Target, a GspH/FimT family pseudopilin from Xanthomonas: MRSNASVTLCPSNDGATCANSGNWARWIVLRGTEVLRVSEVRPQLLVSVSSAISSANSRIVFRPDGLARDSTGARLLVGAVSICMATTRPPENQRMVAIAGGSRVAITRGTDPQCQTPADAPALM

Starting minibinder, 69 residues: QEEEKEFPLRAQIYRLAIYSLYARGVARGRRGAARRVRRYRALLERFEEMTEEELEKSPAYRRFLREIQ

Modelled complex:
């Protein structure tokens, strides 16, 4: 059987191809050139990605072994995507999806009224 | 819809998380990845209608959080 293709999460301006920006207001799931999903983030929410993800062309690429790699391809990606509302209500105004060792997906919470760029390994490391 | 405005972070972060798991599952060639995502989407729609207090008491929500890790 053929190996499966890599699957990418990335921002998109057209809903069909990855953008090269940190603005994830619309993000997609691609397998090769096939769009599997399109999602839009609500306007009041600010989306940012940690340094490791922005260095990897602002995308997360899961290879057929299920592992996401960093921009060099030699190491596992450790990075986070933050969705944040610049407000004090709710008091915990930030949620993050972290990609951690073994390409595990985890959710963490935070409080950051300024919605700054998240660390690569928020609270889980 | 009014309730969704009160908890917009939950819906968006959960959607990102379930599609990250979907992406990983599809990349690995796992059978049932699409069915699993559809199930999680249905659960997410239910969770979006619940208050934070109701979610904290929900066995389905606790199981969902374990499964996405």
């Amino acid at each position: 059987m053929r190996s499966n293709a890599s699957v990418t999460l990335c921002p998109s301006n057209d809903g069909a191809t990855c953008a090269n920006s940190g603005n994830w207001a619309r993000w997609i799931v691609l397998r090769g050139t096939e769009v599997l999903r399109v999602s839009e983030v609500r306007p009041q929410l600010l989306v940012s990605v940690s340094s490791a993800i922005s260095s990897a062309n602002s995308r997360i690429v899961f290879r057929p072994d299920g592992l996401a790699r960093d921009s060099t391809g030699a190491r596992l990606l450790v990075g986070a995507v933050s969705i944040c509302m610049a407000t004090t209500r709710p008091p915990e105004n930030q949620r993050m999806v972290a990609i951690a060792g073994g390409s595990r997906v985890a959710i963490t919470r935070g409080t950051d009224p300024q919605c700054q760029t998240p660390a690569d390994a928020p609270a889980l490391m | 819809q009014e309730e969704e405005k009160e908890f917009p972070l939950r819906a968006q972060i959960y959607r990102l998380a379930i599609y990250s798991l979907y992406a990983r599952g599809v990349a690995r060639g796992r059978r049932g990845a699409a069915r699993r995502v559809r199930r999680y989407r249905a659960l997410l729609e239910r969770f979006e209608e619940m208050t934070e207090e109701e979610l904290e008491k929900s066995p389905a929500y606790r199981r969902f959080l374990r499964e996405i890790q």

The site was a largely hydrophobic face of the target's strands, including W27, F62, V81, I83, V97 and I107, bordered by R37, R42 and R95. The binder lay against it mainly through its first helix. All structures and outcomes here were predicted by a model, and none was measured. Each design was made from the best one so far, called the baseline, and changes always refer to binder positions.

## Design 1: position 22

The change was Y to E at position 22, where the tyrosine had rested against target V29 and L36. It seemed to diminish predicted affinity. The glutamate formed a salt bridge with target R37, while binder Y19 lost its hydrogen bond to that arginine. The charge pair probably could not replace the lost hydrophobic packing.

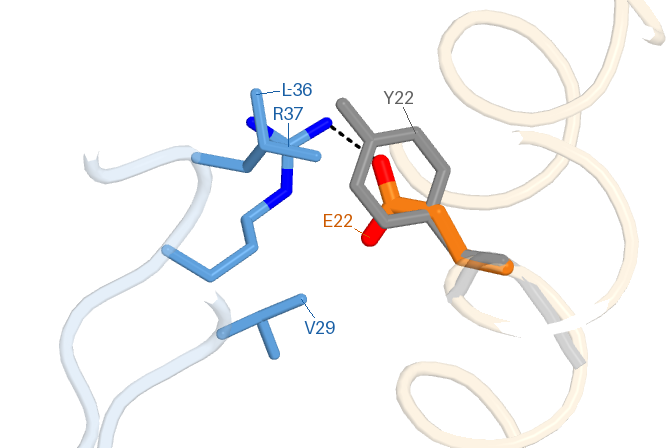
Y to E at position 22, with the old side chain gray, the new one orange, and target V29, L36 and R37 blue. Throughout, dashed lines are the polar contacts of just the one model drawn; the description keeps to bonds found in a majority of the models.

## Design 2: positions 4, 9, 10 and 22

This design combined E to K at position 4, L to D at 9, R to N at 10 and Y to S at 22. Binder L9 had nestled among target L45, I83 and C84, whereas positions 4 and 10 made little contact. The binder was predicted to underperform the baseline and could not be placed reliably. Putting a charge in the leucine's hydrophobic seat was a plausible cause, though not tested alone.

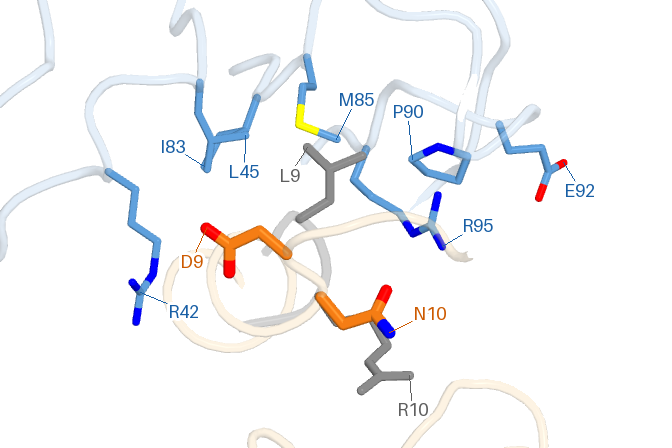
L to D at position 9 and R to N at 10, laid onto the earlier pose near target L45, I83 and R95.

## Design 3: positions 12 and 22

Q to Y at position 12, which had touched target V41, L45 and I83, came with Y to M at 22. The modelled complex appeared less stable than the baseline. Its binding geometry was too uncertain to explain why.

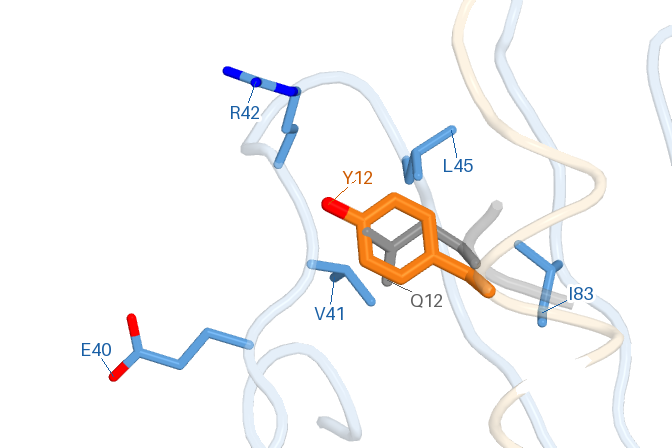
Q to Y at position 12, with target V41, L45 and I83.

## Design 4: position 68

I to K at position 68 replaced a fourth-helix contact with target I107. The mutant looked like a step backward in the predictions. The lysine only grazed target V105 and A106, suggesting that a useful nonpolar contact had gone.

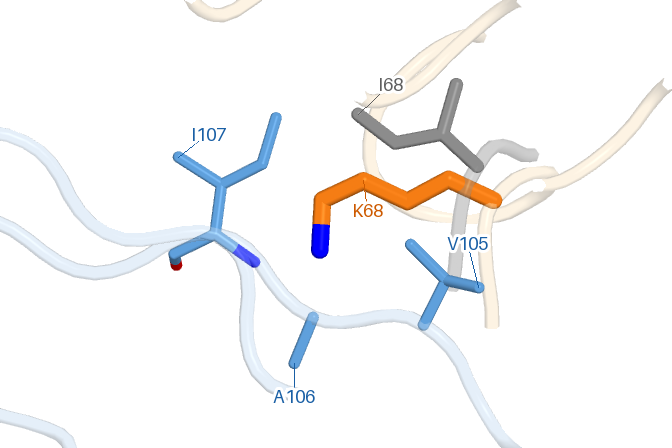
I to K at position 68, with target V105, A106 and I107.

## Design 5: position 20

S to L at position 20 replaced a small polar residue that had touched only target V105. The change greatly boosted predicted binding and entered the baseline. The leucine reached target L9, I60, F62 and I99 as well, apparently filling a hydrophobic pocket that serine had left vacant.

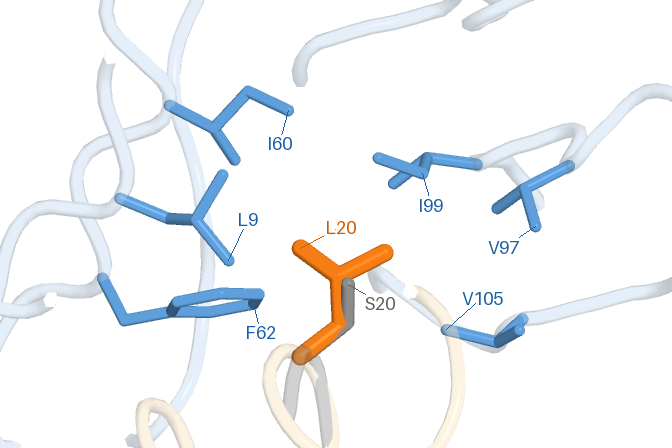
S to L at position 20, with target L9, I60, F62, I99 and V105.

## Design 6: positions 8, 12, 16 and 28

The changes were P to I at position 8, Q to E at 12, L to M at 16 and R to A at 28. The old residues had met, respectively, target R42; the backbone of E40 and R42; L9, W27, V81 and V97; and D65 and G66. Together the changes seemed to lower computed affinity. The isoleucine added target L45 and M85, but the glutamate lost the backbone hydrogen bonds and the alanine scarcely reached its loop. The methionine shifted from the aliphatic residues toward target W24, possibly a further cost.

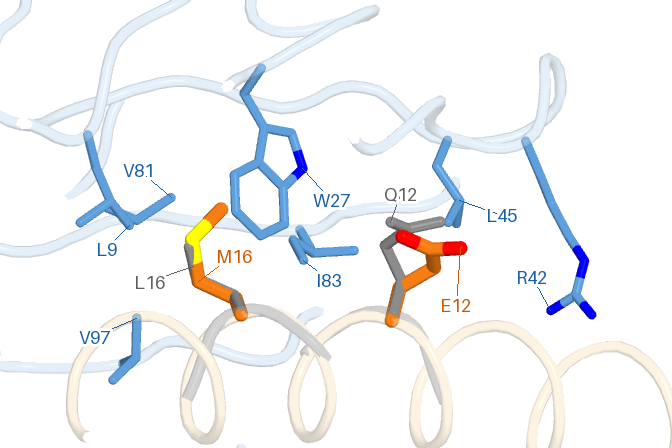
Q to E at position 12 and L to M at 16, with target W27, R42, V81 and V97.

## Design 7: positions 8, 12, 13 and 37

P to V at position 8 and Q to E at 12 accompanied I to A at 13 and V to L at 37. Binder I13 had contacted target I83, R95, M96, V97 and I107, while binder V37 had brushed target R37. This binder roughly matched the baseline in the predictions and was not kept. The alanine retained only target R95 and I107. Added packing at positions 8 and 37 may have offset that loss.

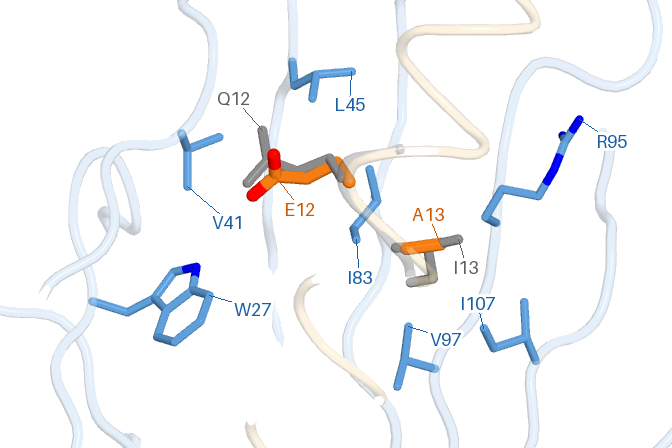
Q to E at position 12 and I to A at 13, with target L45, I83, R95 and I107.

## Design 8: position 16

L to I at position 16 altered only the branching of the side chain lying against target L9, W27, V81 and V97. The computed complex appeared less stable than the baseline. Isoleucine gained target I83 but, like methionine, lost target L9 and V97. Shape therefore seemed to matter here beyond hydrophobicity.

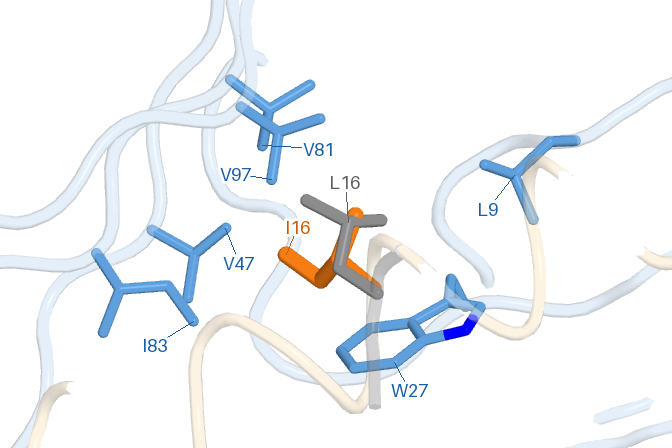
L to I at position 16, with target L9, W27, V81, I83 and V97.

## Design 9: positions 2, 19, 20 and 22

This design carried E to D at position 2, Y to R at 19, L to M at 20 and Y to V at 22. Binder E2 had paired with target R89, the leucine had filled its pocket, and both tyrosines had touched target R37. The mutant looked like a large step backward in predicted binding. The salt bridge survived, but the arginine faced the like charge of target R37, the methionine lost target L9 and I60, and the valine made no lasting contact. Any of these could have contributed.

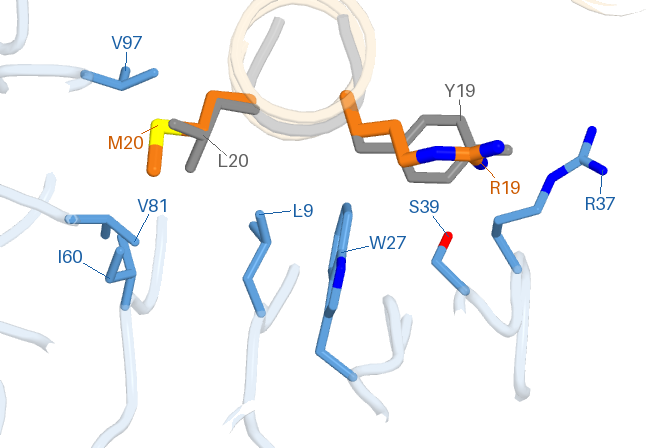
L to M at position 20 and Y to R at 19, with target L9, W27, R37 and I60.

## Design 10: positions 6 and 37

E to R at position 6 came with V to F at 37, in the second helix. The glutamate had touched target P90 and paired with R95, and the valine had hardly reached target R37. The pair boosted modelled binding and was carried forward. The arginine gave up the salt bridge, but the phenylalanine lay against target R37, and binder Y19 gained a hydrogen bond to the target V38 backbone. Aromatic rings pack well against arginine, a possible explanation, though neither change was tested alone.

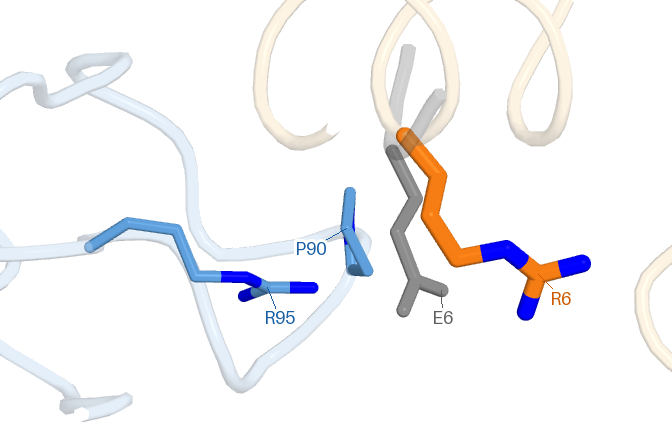
E to R at position 6, with target P90 and R95.

## Design 11: position 19

Y to M at position 19 replaced the ring spanning target W27, R37, V38 and S39. It seemed to diminish predicted affinity sharply. Methionine kept those neighbours and reached others, but lost the backbone hydrogen bond. The tyrosine's flat ring and hydroxyl probably mattered more than breadth of contact.

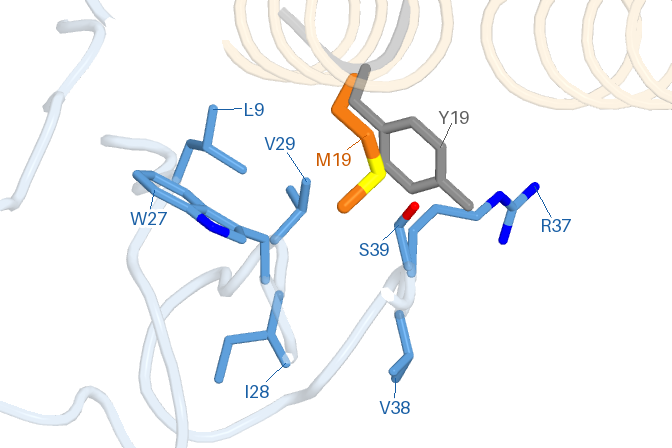
Y to M at position 19, with target W27, R37, V38 and S39.

## Design 12: positions 12, 16, 24 and 28

Q to E at position 12 and L to M at 16 returned, with R to F at 24 and R to S at 28. Binder R24 had touched target F62 and G66 and hydrogen-bonded to the S103 backbone. The binder was predicted to fall far short of the baseline. Positions 12 and 24 lost their backbone hydrogen bonds, the serine only skimmed its loop, and the methionine again left target L9, V81 and V97. The cost may have been shared.

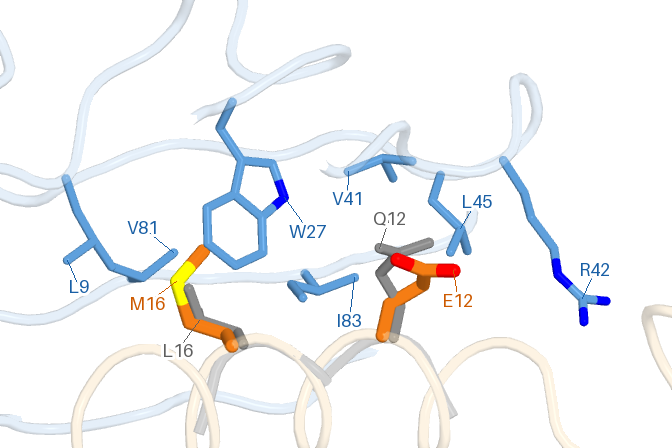
Q to E at position 12 and L to M at 16, with target L9, W27, R42 and V81.

## Design 13: position 12

Q to E at position 12 was now made alone, replacing the amide bonded to the backbone of target E40 and R42. The modelled complex appeared about as stable as the baseline, which stayed. A salt bridge with target R42 apparently compensated for the lost bonds, suggesting that the setbacks in designs 6 and 12 involved their other changes.

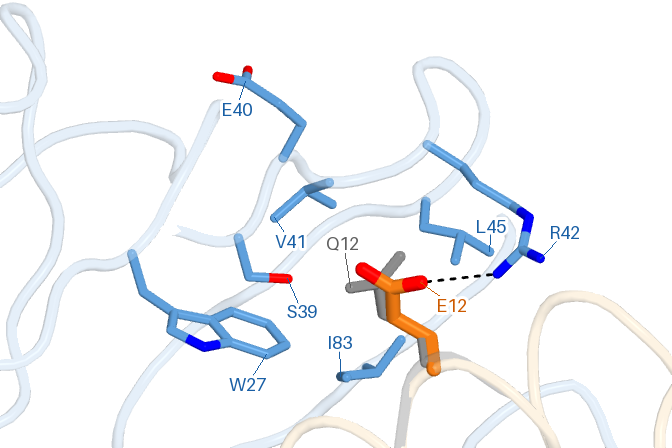
Q to E at position 12, with target W27, E40, R42 and L45.

## Design 14: position 13

I to F at position 13 enlarged the residue seated on target I83, R95, M96, V97 and I107. The predictions made this mutant look like a step backward. The ring kept the same partners, but binder Y14 lost target I107 and binder L20 lost target I99 and V105. The extra bulk may have nudged the helix out of place.

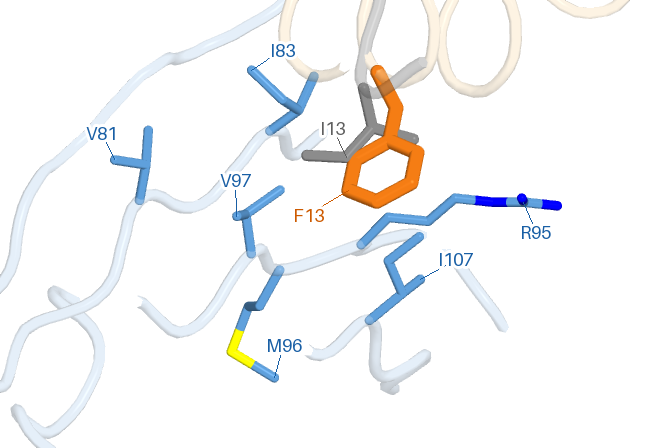
I to F at position 13, with target I83, R95, V97 and I107.

## Design 15: positions 1, 8, 12 and 30

The changes were Q to N at position 1, P to L at 8, Q to E at 12 and R to I at 30. The proline had touched only target R42, and loop positions 1 and 30 had no lasting contacts. The set boosted predicted binding and became the baseline. The leucine extended to target Q44 and M85, and the glutamate again paired with R42. Since the glutamate alone had been neutral, the leucine was a likely but unproven contributor.

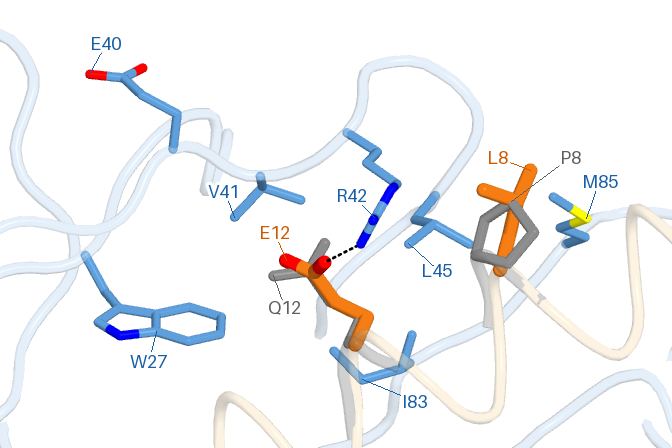
Q to E at position 12 and P to L at 8, with target R42, L45 and M85.

## Design 16: positions 16 and 41

L to I at position 16, still seated on target L9, W27, V81 and V97, came with R to E at 41, which had no stable partner. The pair seemed to diminish computed affinity. The glutamate formed a salt bridge with target R37, but binder E12 lost its own, and isoleucine again missed target L9 and V97. As in design 8, poorer fit at position 16 was the likely cause.

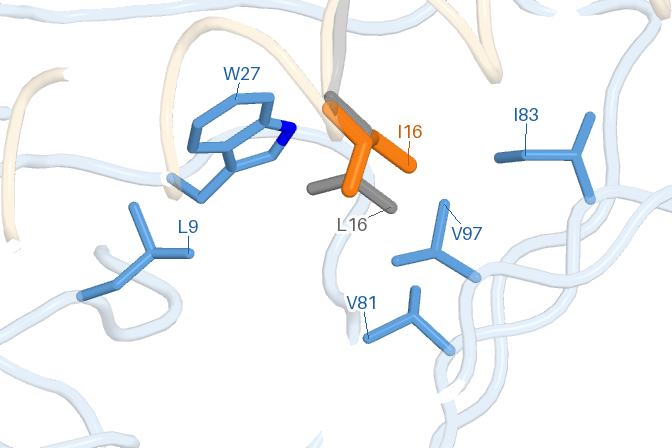
L to I at position 16, with target L9, W27, V81 and V97.

## The best design

Design 15 was the best overall, predicted to bind far better than the start. It kept the changes from designs 5 and 10 alongside its own.

Its sequence: NEEEKRFLLRAEIYRLAIYLLYARGVARGIRGAARRFRRYRALLERFEEMTEEELEKSPAYRRFLREIQ

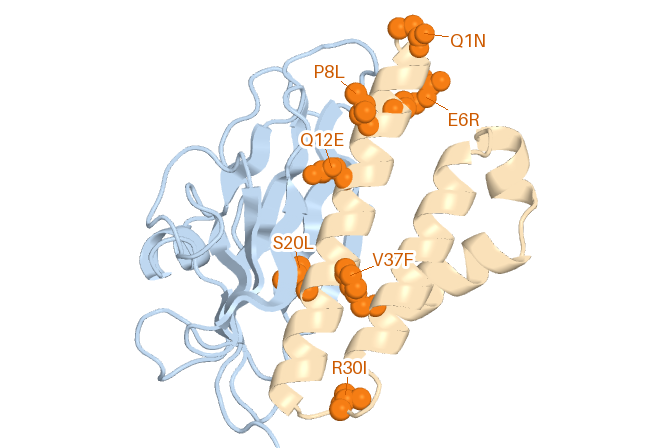
The whole final complex, with the target pale blue, the binder pale orange and side chains that differ from the start as orange spheres.

## What the target wants

The predictions favored a helix with closely fitted hydrophobic side chains: leucine at position 20, the clearest single gain, leucine at 16 and tyrosine at 19. They also supported keeping isoleucine at 13 and 68, tyrosine at 22 and, less directly, leucine at 9 and arginine at 24. Leucine at 8 and phenylalanine at 37 were favored only within combinations, and position 12 accepted glutamine or glutamate.

They disfavored isoleucine and probably methionine at 16, phenylalanine at 13, lysine at 68 and loss of the ring at 19. New salt bridges to target R37 did not rescue designs that gave up hydrophobic packing.